# Nanobody binding to a tail assembly chaperone

The target was a tail assembly chaperone, and the binder was a 122-residue nanobody (VHH). The site spanned several helices and loops, with both hydrophobic and charged patches.

Target sequence: MAQKQFKTWDQYKAEAAHEPFELPVSEDETIVIEAPTGASLIQWARAYRSGDIEAMLVTLCGEHWQRIEELLAGAGHEAMQNLVTDMMIFFDLAEDVVLVGPGGGKVTEKDPRKIRIMLKQGYRPEGEASSRT

Starting nanobody: EVQLVESGGGLVQPGGSLRLSCAASGFISMFSIIGWFRQAPGQEREFVALIRIASGSTDYEDSAKGRFTISRDNAKNTVYLQMNSLKPEDTGVYFCAAIGLGPPRGMGLAYWGQGTQVTVSS

Backbone model:
């Protein structure tokens, strides 16, 4: 007869485990960024709501921010946006967008770079109309 | 939480111009795509143009290229669609949508405005 048991905190932590994000910089250097903790996610959510891309990266990069900031100083303006996008998708922080195809079938996509292509191909986002009281 | 309000539609003759506005109230993520879509009677909403908020990069459907320009005024939290050389085929209700990359809200739904009518006829 199986007894009903509550999960331990260690079990919750293990279930939330995620592989690190790896940023290969050169043949000899790879920056390894651990998955955000609960505290980091709260800070990230605040940065996201304020629209502060730098704060979002600082929060996600943790101790590696100084090195990543050095890399970004020499990069084109889209590098920061693409890096944040890739990290958000990798760590499951990006919302799936429901898209309806030309034939009416539904699919989901998280990556805005892919979404823009799909919109041009005749996909359209499903969504809520703005409402007034 | 986000409300989008389109404006600037109207009746114009072929070859005329209109500027549509999509004013946002509430939070719009820097990672969002803002898109314009049009819906002719009896048709599905079709993509017209988009802008990625952070980078400012844009895309257009084929017939809009060279005639329409999407832009954003960061200070006013407003996205514009300048439509030149308008054709009767451009007639329809124009909607803006905010298509977000961000924390999950469930269901993956975009925010849509209520639409603004554009009519191109002689």
């Amino acid at each position: 007869m199986a007894q009903k048991q509550f999960k331990t905190w260690d079990q919750y932590k293990a279930e939330a485990a995620h592989e690190p994000f790896e940023l290969p910089v050169s043949e000899d250097e790879t920056i390894v960024i651990e998955a955000p903790t609960g505290a980091s996610l709260i800070q990230w959510a605040r940065a996201y709501r304020s629209g502060d891309i730098e704060a979002m990266l600082v929060t996600l990069c943790g101790e590696h921010w100084q090195r990543i900031e050095e890399l970004l100083a020499g990069a084109g303006h889209e590098a920061m946006q693409n890096l944040v996008t890739d990290m958000m998708i990798f760590f499951d922080l990006a919302e799936d967008v429901v898209l309806v195809g030309p034939g009416g079938g539904k699919v989901t996509e998280k990556d805005p770079r892919k979404i823009r292509i799909m919109l041009k191909q005749g996909y359209r986002p499903e969504g809520e109309a703005s409402s007034r009281t | 939480e986000v409300q989008l309000v389109e404006s600037g539609g109207g009746l114009v003759q072929p070859g005329g111009s209109l500027r549509l506005s999509c004013a946002a109230s509430g939070f719009i993520s820097m990672f969002s795509i803002i898109g314009w879509f049009r819906q002719a009677p009896g048709q599905e909403r079709e993509f017209v143009a988009l802008i990625r908020i952070a980078s400012g990069s844009t895309d257009y459907e084929d017939s809009a290229k060279g005639r329409f320009t999407i832009s954003r005024d960061n200070a006013k939290n407003t996205v514009y669609l300048q439509m030149n050389s308008l054709k009767p085929e451009d007639t329809g209700v124009y909607f803006c949508a905010a298509i977000g990359l961000g924390p999950p809200r469930g269901m993956g739904l975009a925010y849509w405005g209520q639409g603004t009518q554009v009519t191109v006829s002689s």

All structures and binding effects here were predicted, not measured, and may be mistaken. Numbering runs sequentially along each chain and follows no antibody scheme. Each mutant was compared with its parent, the best design up to that point.

## CDR1 and CDR3 around target Y48

The first mutant was S55E+P103R+A110R. S55 had grazed target E78 and Q81, P103 had rested on target W44 and Y48, and A110 had touched target P125 while pairing its backbone with E126 and E128. Predicted affinity fell sharply. The nanobody could no longer be placed reliably, so the cause was uncertain, though losing proline's rigidity may have unsettled CDR3.

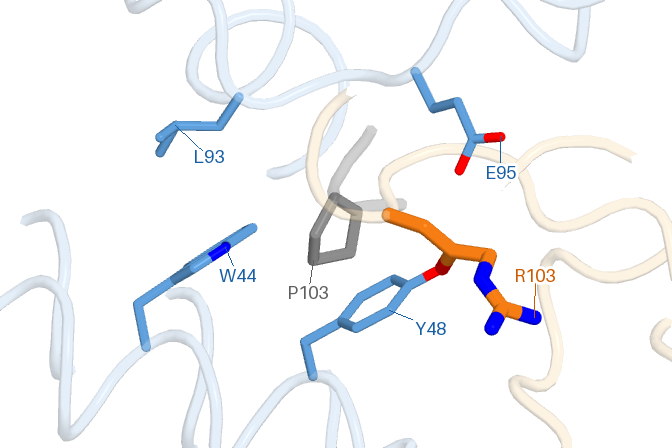
P103R near target W44, Y48, L93 and E95, with the old side chain gray, the new one orange and target residues blue. In every panel, a dashed line is a polar contact in that particular model; the discussion ignores those that don't recur across predictions.

In F31Y+I99L+L101F, F31 had contacted target I53, M56 and V84, and I99 target V97 and P125. L101 had sat among target T85, M88, A94 and P112. The calculation disfavored this mutant. Y31 traded target I53 for Y48 and M88, L99 kept the same partners, and F101 left target T85 and M88 while reaching K110. A ring may have fitted that space less well than leucine.

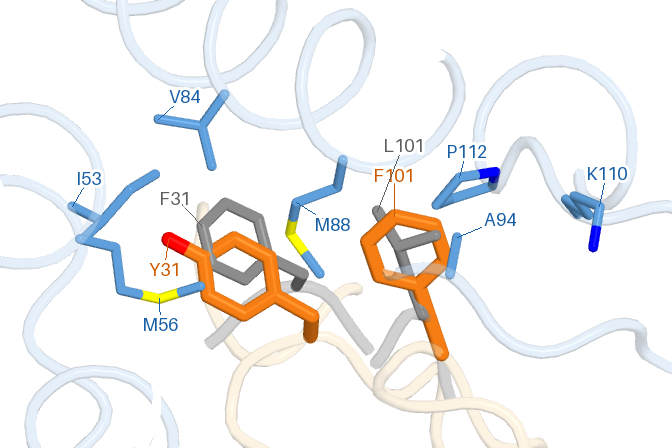
F31Y and L101F with target I53, M56, V84, M88, A94, K110 and P112.

S29F+G100K replaced a serine lying against target Y48 and a glycine at the edge of target E95 and V97. The pair was expected to hurt. F29 found no lasting partner, K100 only brushed target V97, and binder F27 lost target Y48 and R49. The bulky F29 may have displaced CDR1.

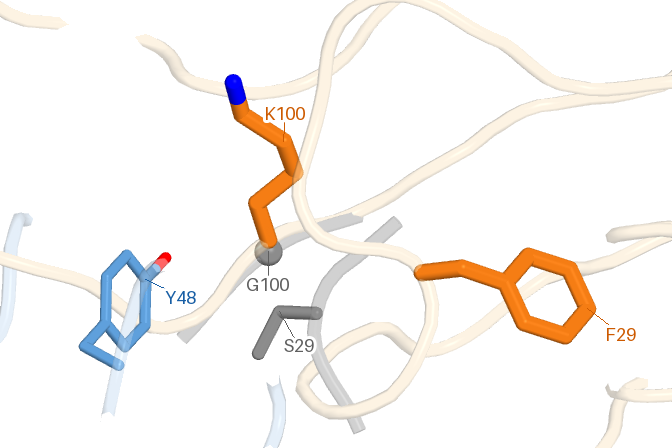
G100K and S29F with target Y48.

D59W+P103Y+A110V changed P103 and A110 again, with their contacts around target Y48 and P125, along with D59, which had formed salt bridges to target R116 and K120. It was predicted to be very harmful. No dependable complex emerged. Tryptophan cannot replace aspartate's charge pairing, but any of the edits could have been responsible.

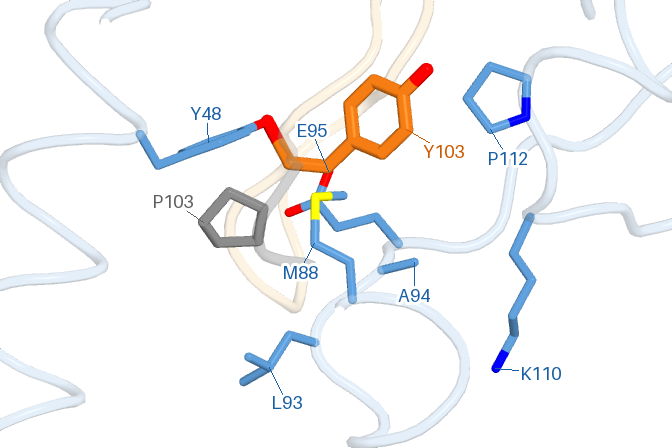
P103Y amid target Y48, M88, L93, A94, E95, K110 and P112.

## CDR1 and CDR2 beside target R116

In S32T+R52E+A54G, S32 had lacked a steady contact, A54 had skimmed target I53 and Q81, and R52 had pressed against the likewise positive target R116. Predicted affinity rose, and this mutant became the parent. E52 formed a salt bridge with target R116, while T32 and G54 made little or no contact. Turning repulsion into attraction was the likeliest explanation, although R52E was never tested alone.

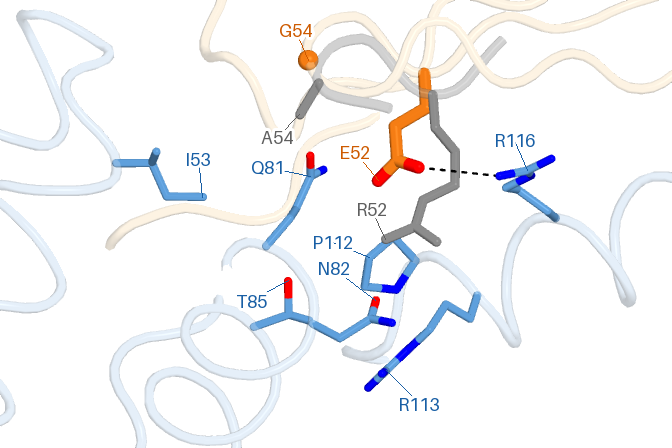
R52E and A54G with target residues including I53, Q81, P112 and R116.

## CDR1 and the CDR3 segment along target E95 to V98

F31I+G108N came next. In this parent, F31 had packed against target Y48, M56, V84 and M88, and the G108 backbone had hydrogen-bonded to target E95 and V98. The calculation favored the mutant, and both edits were carried forward. Neither new residue held a steady contact, but binder M30 gained target Y48, binder T32 gained target P112, and binder P104 gained target E95. The loops may have resettled, though the contacts did not clearly explain the gain.

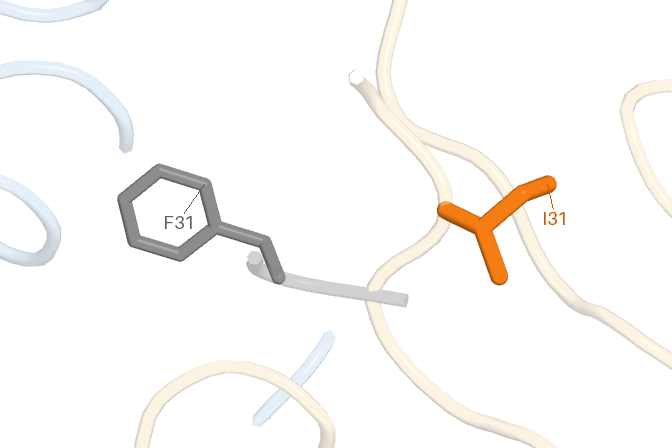
F31I, with the old binder overlaid on the new pose and no target residue near enough to draw.

G100K+M107R altered a glycine just touching target V97 and a methionine whose backbone had bonded to target E95. The edits were predicted to be harmless, with no clear benefit, and the parent stayed. K100 only grazed target Y48 and V97, and R107 had no stable partner, so both charges probably stayed exposed. This hinted that S29F had caused the earlier loss with G100K, albeit in a different parent.

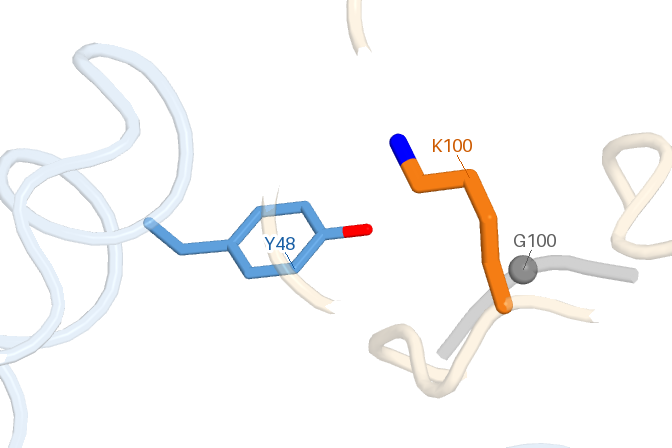
G100K beside target Y48.

## CDR2 and CDR3 between target M88 and K120

In D59T+I99T+L101Y, D59 had paired with target R116 and K120, I99 had touched target V97, I115 and P125, and L101 had leaned on target T85 and M88. The mutant was strongly disfavored by the calculation. It gave no trustworthy pose to inspect. Lost charge pairing, a more polar residue at 99 and extra bulk at 101 were all plausible causes.

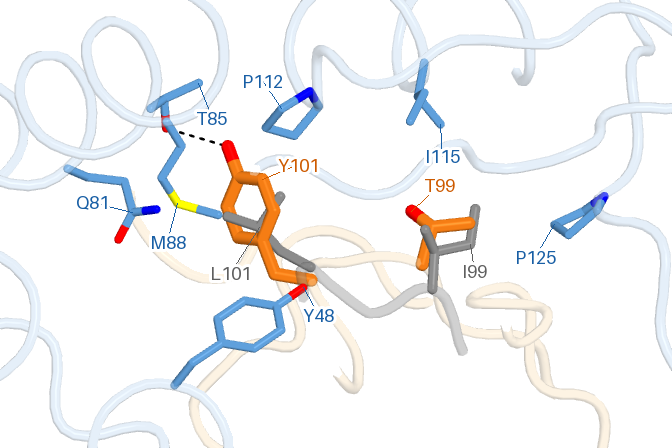
L101Y and I99T with target residues including T85, M88, I115 and P125.

S57D+M107K replaced a serine at the fringe of target R116 and the methionine whose backbone had held target E95. Predicted affinity fell. D57 nevertheless made a salt bridge to target R116, while K107 lost the backbone bond. R107 had lost it too without evident cost, so the contacts left this result unexplained. Possibly another acid was unwelcome where binder E52 and D59 already shared that arginine.

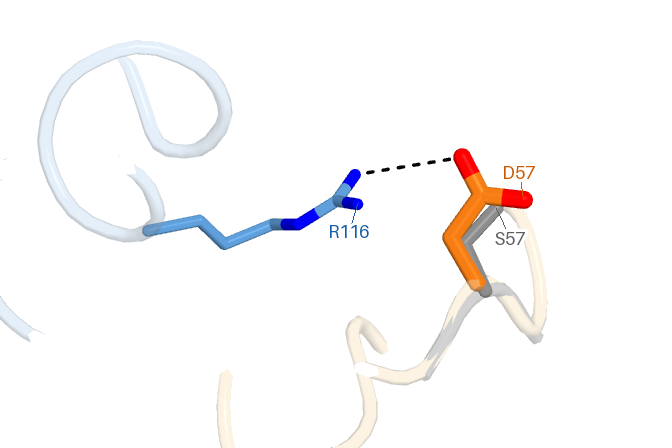
S57D and target R116, with the old binder overlaid on the new pose.

## CDR1 against the target helices

In F27Y+M30T+I33V, F27 had covered target Y48 and R49, M30 target Y48, I53 and M56, and I33 target I115 and R116. The combination was expected to hurt badly. Its binding mode could not be modelled with confidence. Each edit added polarity or removed bulk, which may have weakened the hydrophobic face of CDR1.

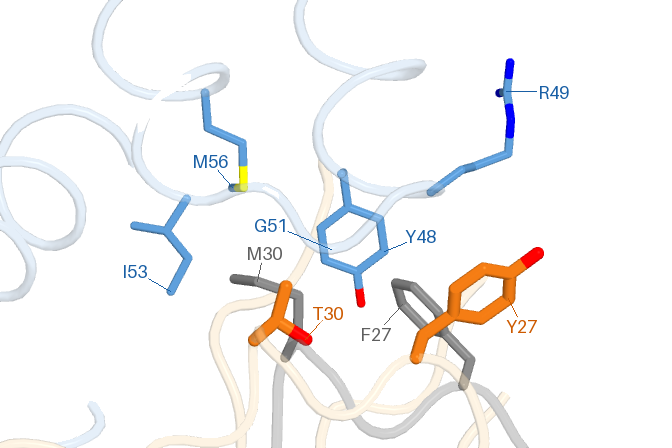
M30T and F27Y with target Y48, R49, G51, I53 and M56.

## The CDR3 tip and neighboring loops

G102M+P104K changed a glycine paired through its backbone with target E95 and a proline lying along target D92 to E95. Predicted affinity dropped steeply. M102 kept the backbone bond and touched target Y48. K104 formed a salt bridge with target D92 and a backbone bond with L93, but left A94 and E95 and approached the positive target K110. That repulsion, or an altered turn, may have outweighed the new bonds.

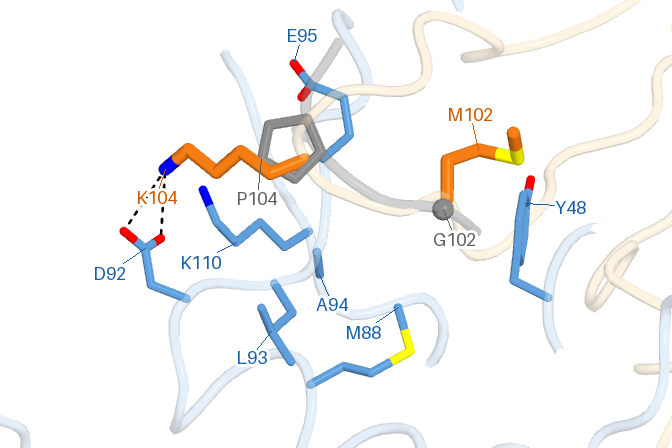
P104K and G102M with target Y48, M88, D92 to E95 and K110.

In E52S+L101W, E52 had paired with target R116 while lying near the negative target E78, and L101 had rested on target T85 and M88. The mutant was predicted to be very harmful. S52 scarcely reached target R116, whereas W101 added contacts with target Y48, M56, V84 and P112. The lost salt bridge probably mattered, and the wider contacts of tryptophan may have reflected crowding.

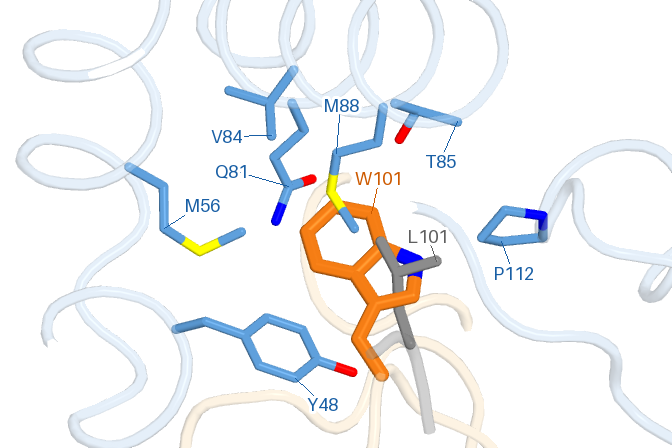
L101W among target Y48, M56, Q81, V84, T85, M88 and P112.

T32S+M107R+N108D involved a threonine on target P112, the methionine bonded through its backbone to target E95, and an asparagine with no regular partner. The calculation disfavored it. S32 still touched target P112, and neither R107 nor D108 engaged the target steadily. The contacts offered no clear reason, though the earlier tolerance of M107R pointed toward the other edits.

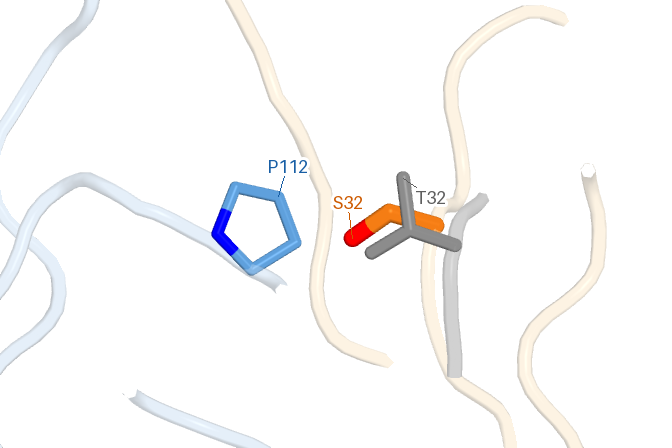
T32S beside target P112.

L101I+G106P replaced the leucine on target T85 and M88 and a glycine whose backbone had hydrogen-bonded to target E95. Predicted affinity fell a long way. I101 kept leucine's contacts and added target I89 and A94, but P106 lost the bond, and binder P104 slipped off target L93 and E95. Proline lacks a backbone NH and restricts the chain, so it may have distorted the loop, though isoleucine's branching could also have contributed.

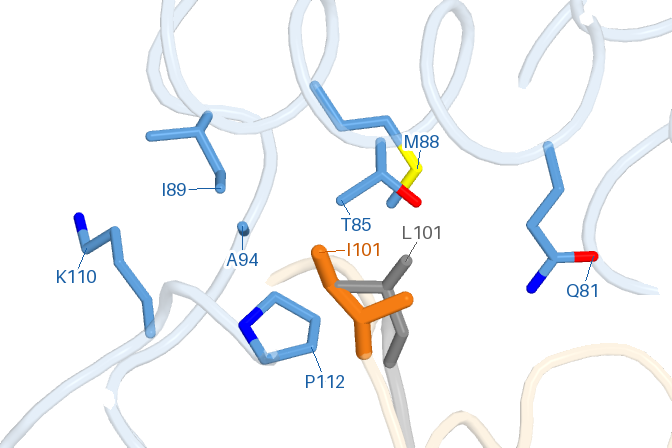
L101I with target residues including T85, M88, I89 and A94.

In T58Q+P104H, T58 had only brushed target R116, while P104 had lain along target D92 to E95. These edits were expected to hurt. Q58 remained just as peripheral, and H104 retained only a faint touch on target E95. Losing the proline's close fit was the more likely cause.

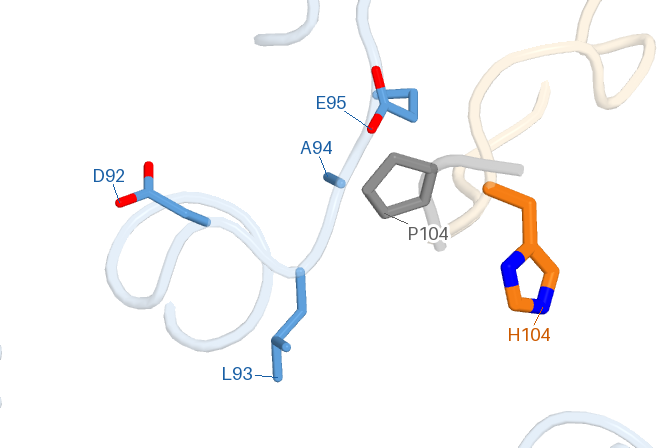
P104H with target D92, L93, A94 and E95.

## The whole interface

The best design was the F31I+G108N mutant, which carried F31I+S32T+R52E+A54G+G108N relative to the start. Its predicted affinity was far higher than that of the starting nanobody, and its interface was modelled with confidence.

Final nanobody: EVQLVESGGGLVQPGGSLRLSCAASGFISMITIIGWFRQAPGQEREFVALIEIGSGSTDYEDSAKGRFTISRDNAKNTVYLQMNSLKPEDTGVYFCAAIGLGPPRGMNLAYWGQGTQVTVSS

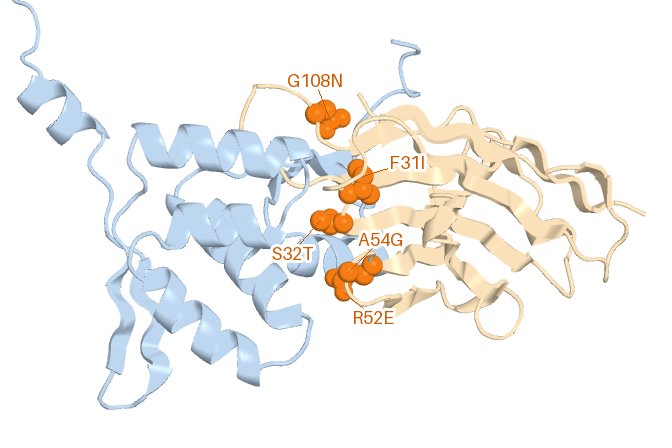
The final complex, with the target pale blue, the binder pale orange and side chains that differ from the start as orange spheres.

The predictions favored acidic side chains at binder 52 and 59, both facing target R116 and the latter also K120. They also favored hydrophobic F27, M30, I33 and I99 on the binder, with a moderately sized leucine at 101 against target T85 and M88. In CDR3, the preferred design kept P103 on target W44 and Y48, P104 along target D92 to E95, and glycines at 102 and 106 bonded through their backbones to target E95. Binder I31, T32, G54 and N108 were favored only as parts of combinations. Framework residues F37, E44, F47 and W112 contacted the target between L119 and S130 but were never varied.

The calculation disfavored mutants that removed those CDR2 acids, put an aromatic ring at 101, replaced the CDR3 prolines, put proline at 106, or made the hydrophobic face of CDR1 smaller and more polar. Because edits always came in groups, these preferences remained inferences. Overall, the predictions favored matching the charge at target R116 and preserving the CDR3 turn over simply adding contacts.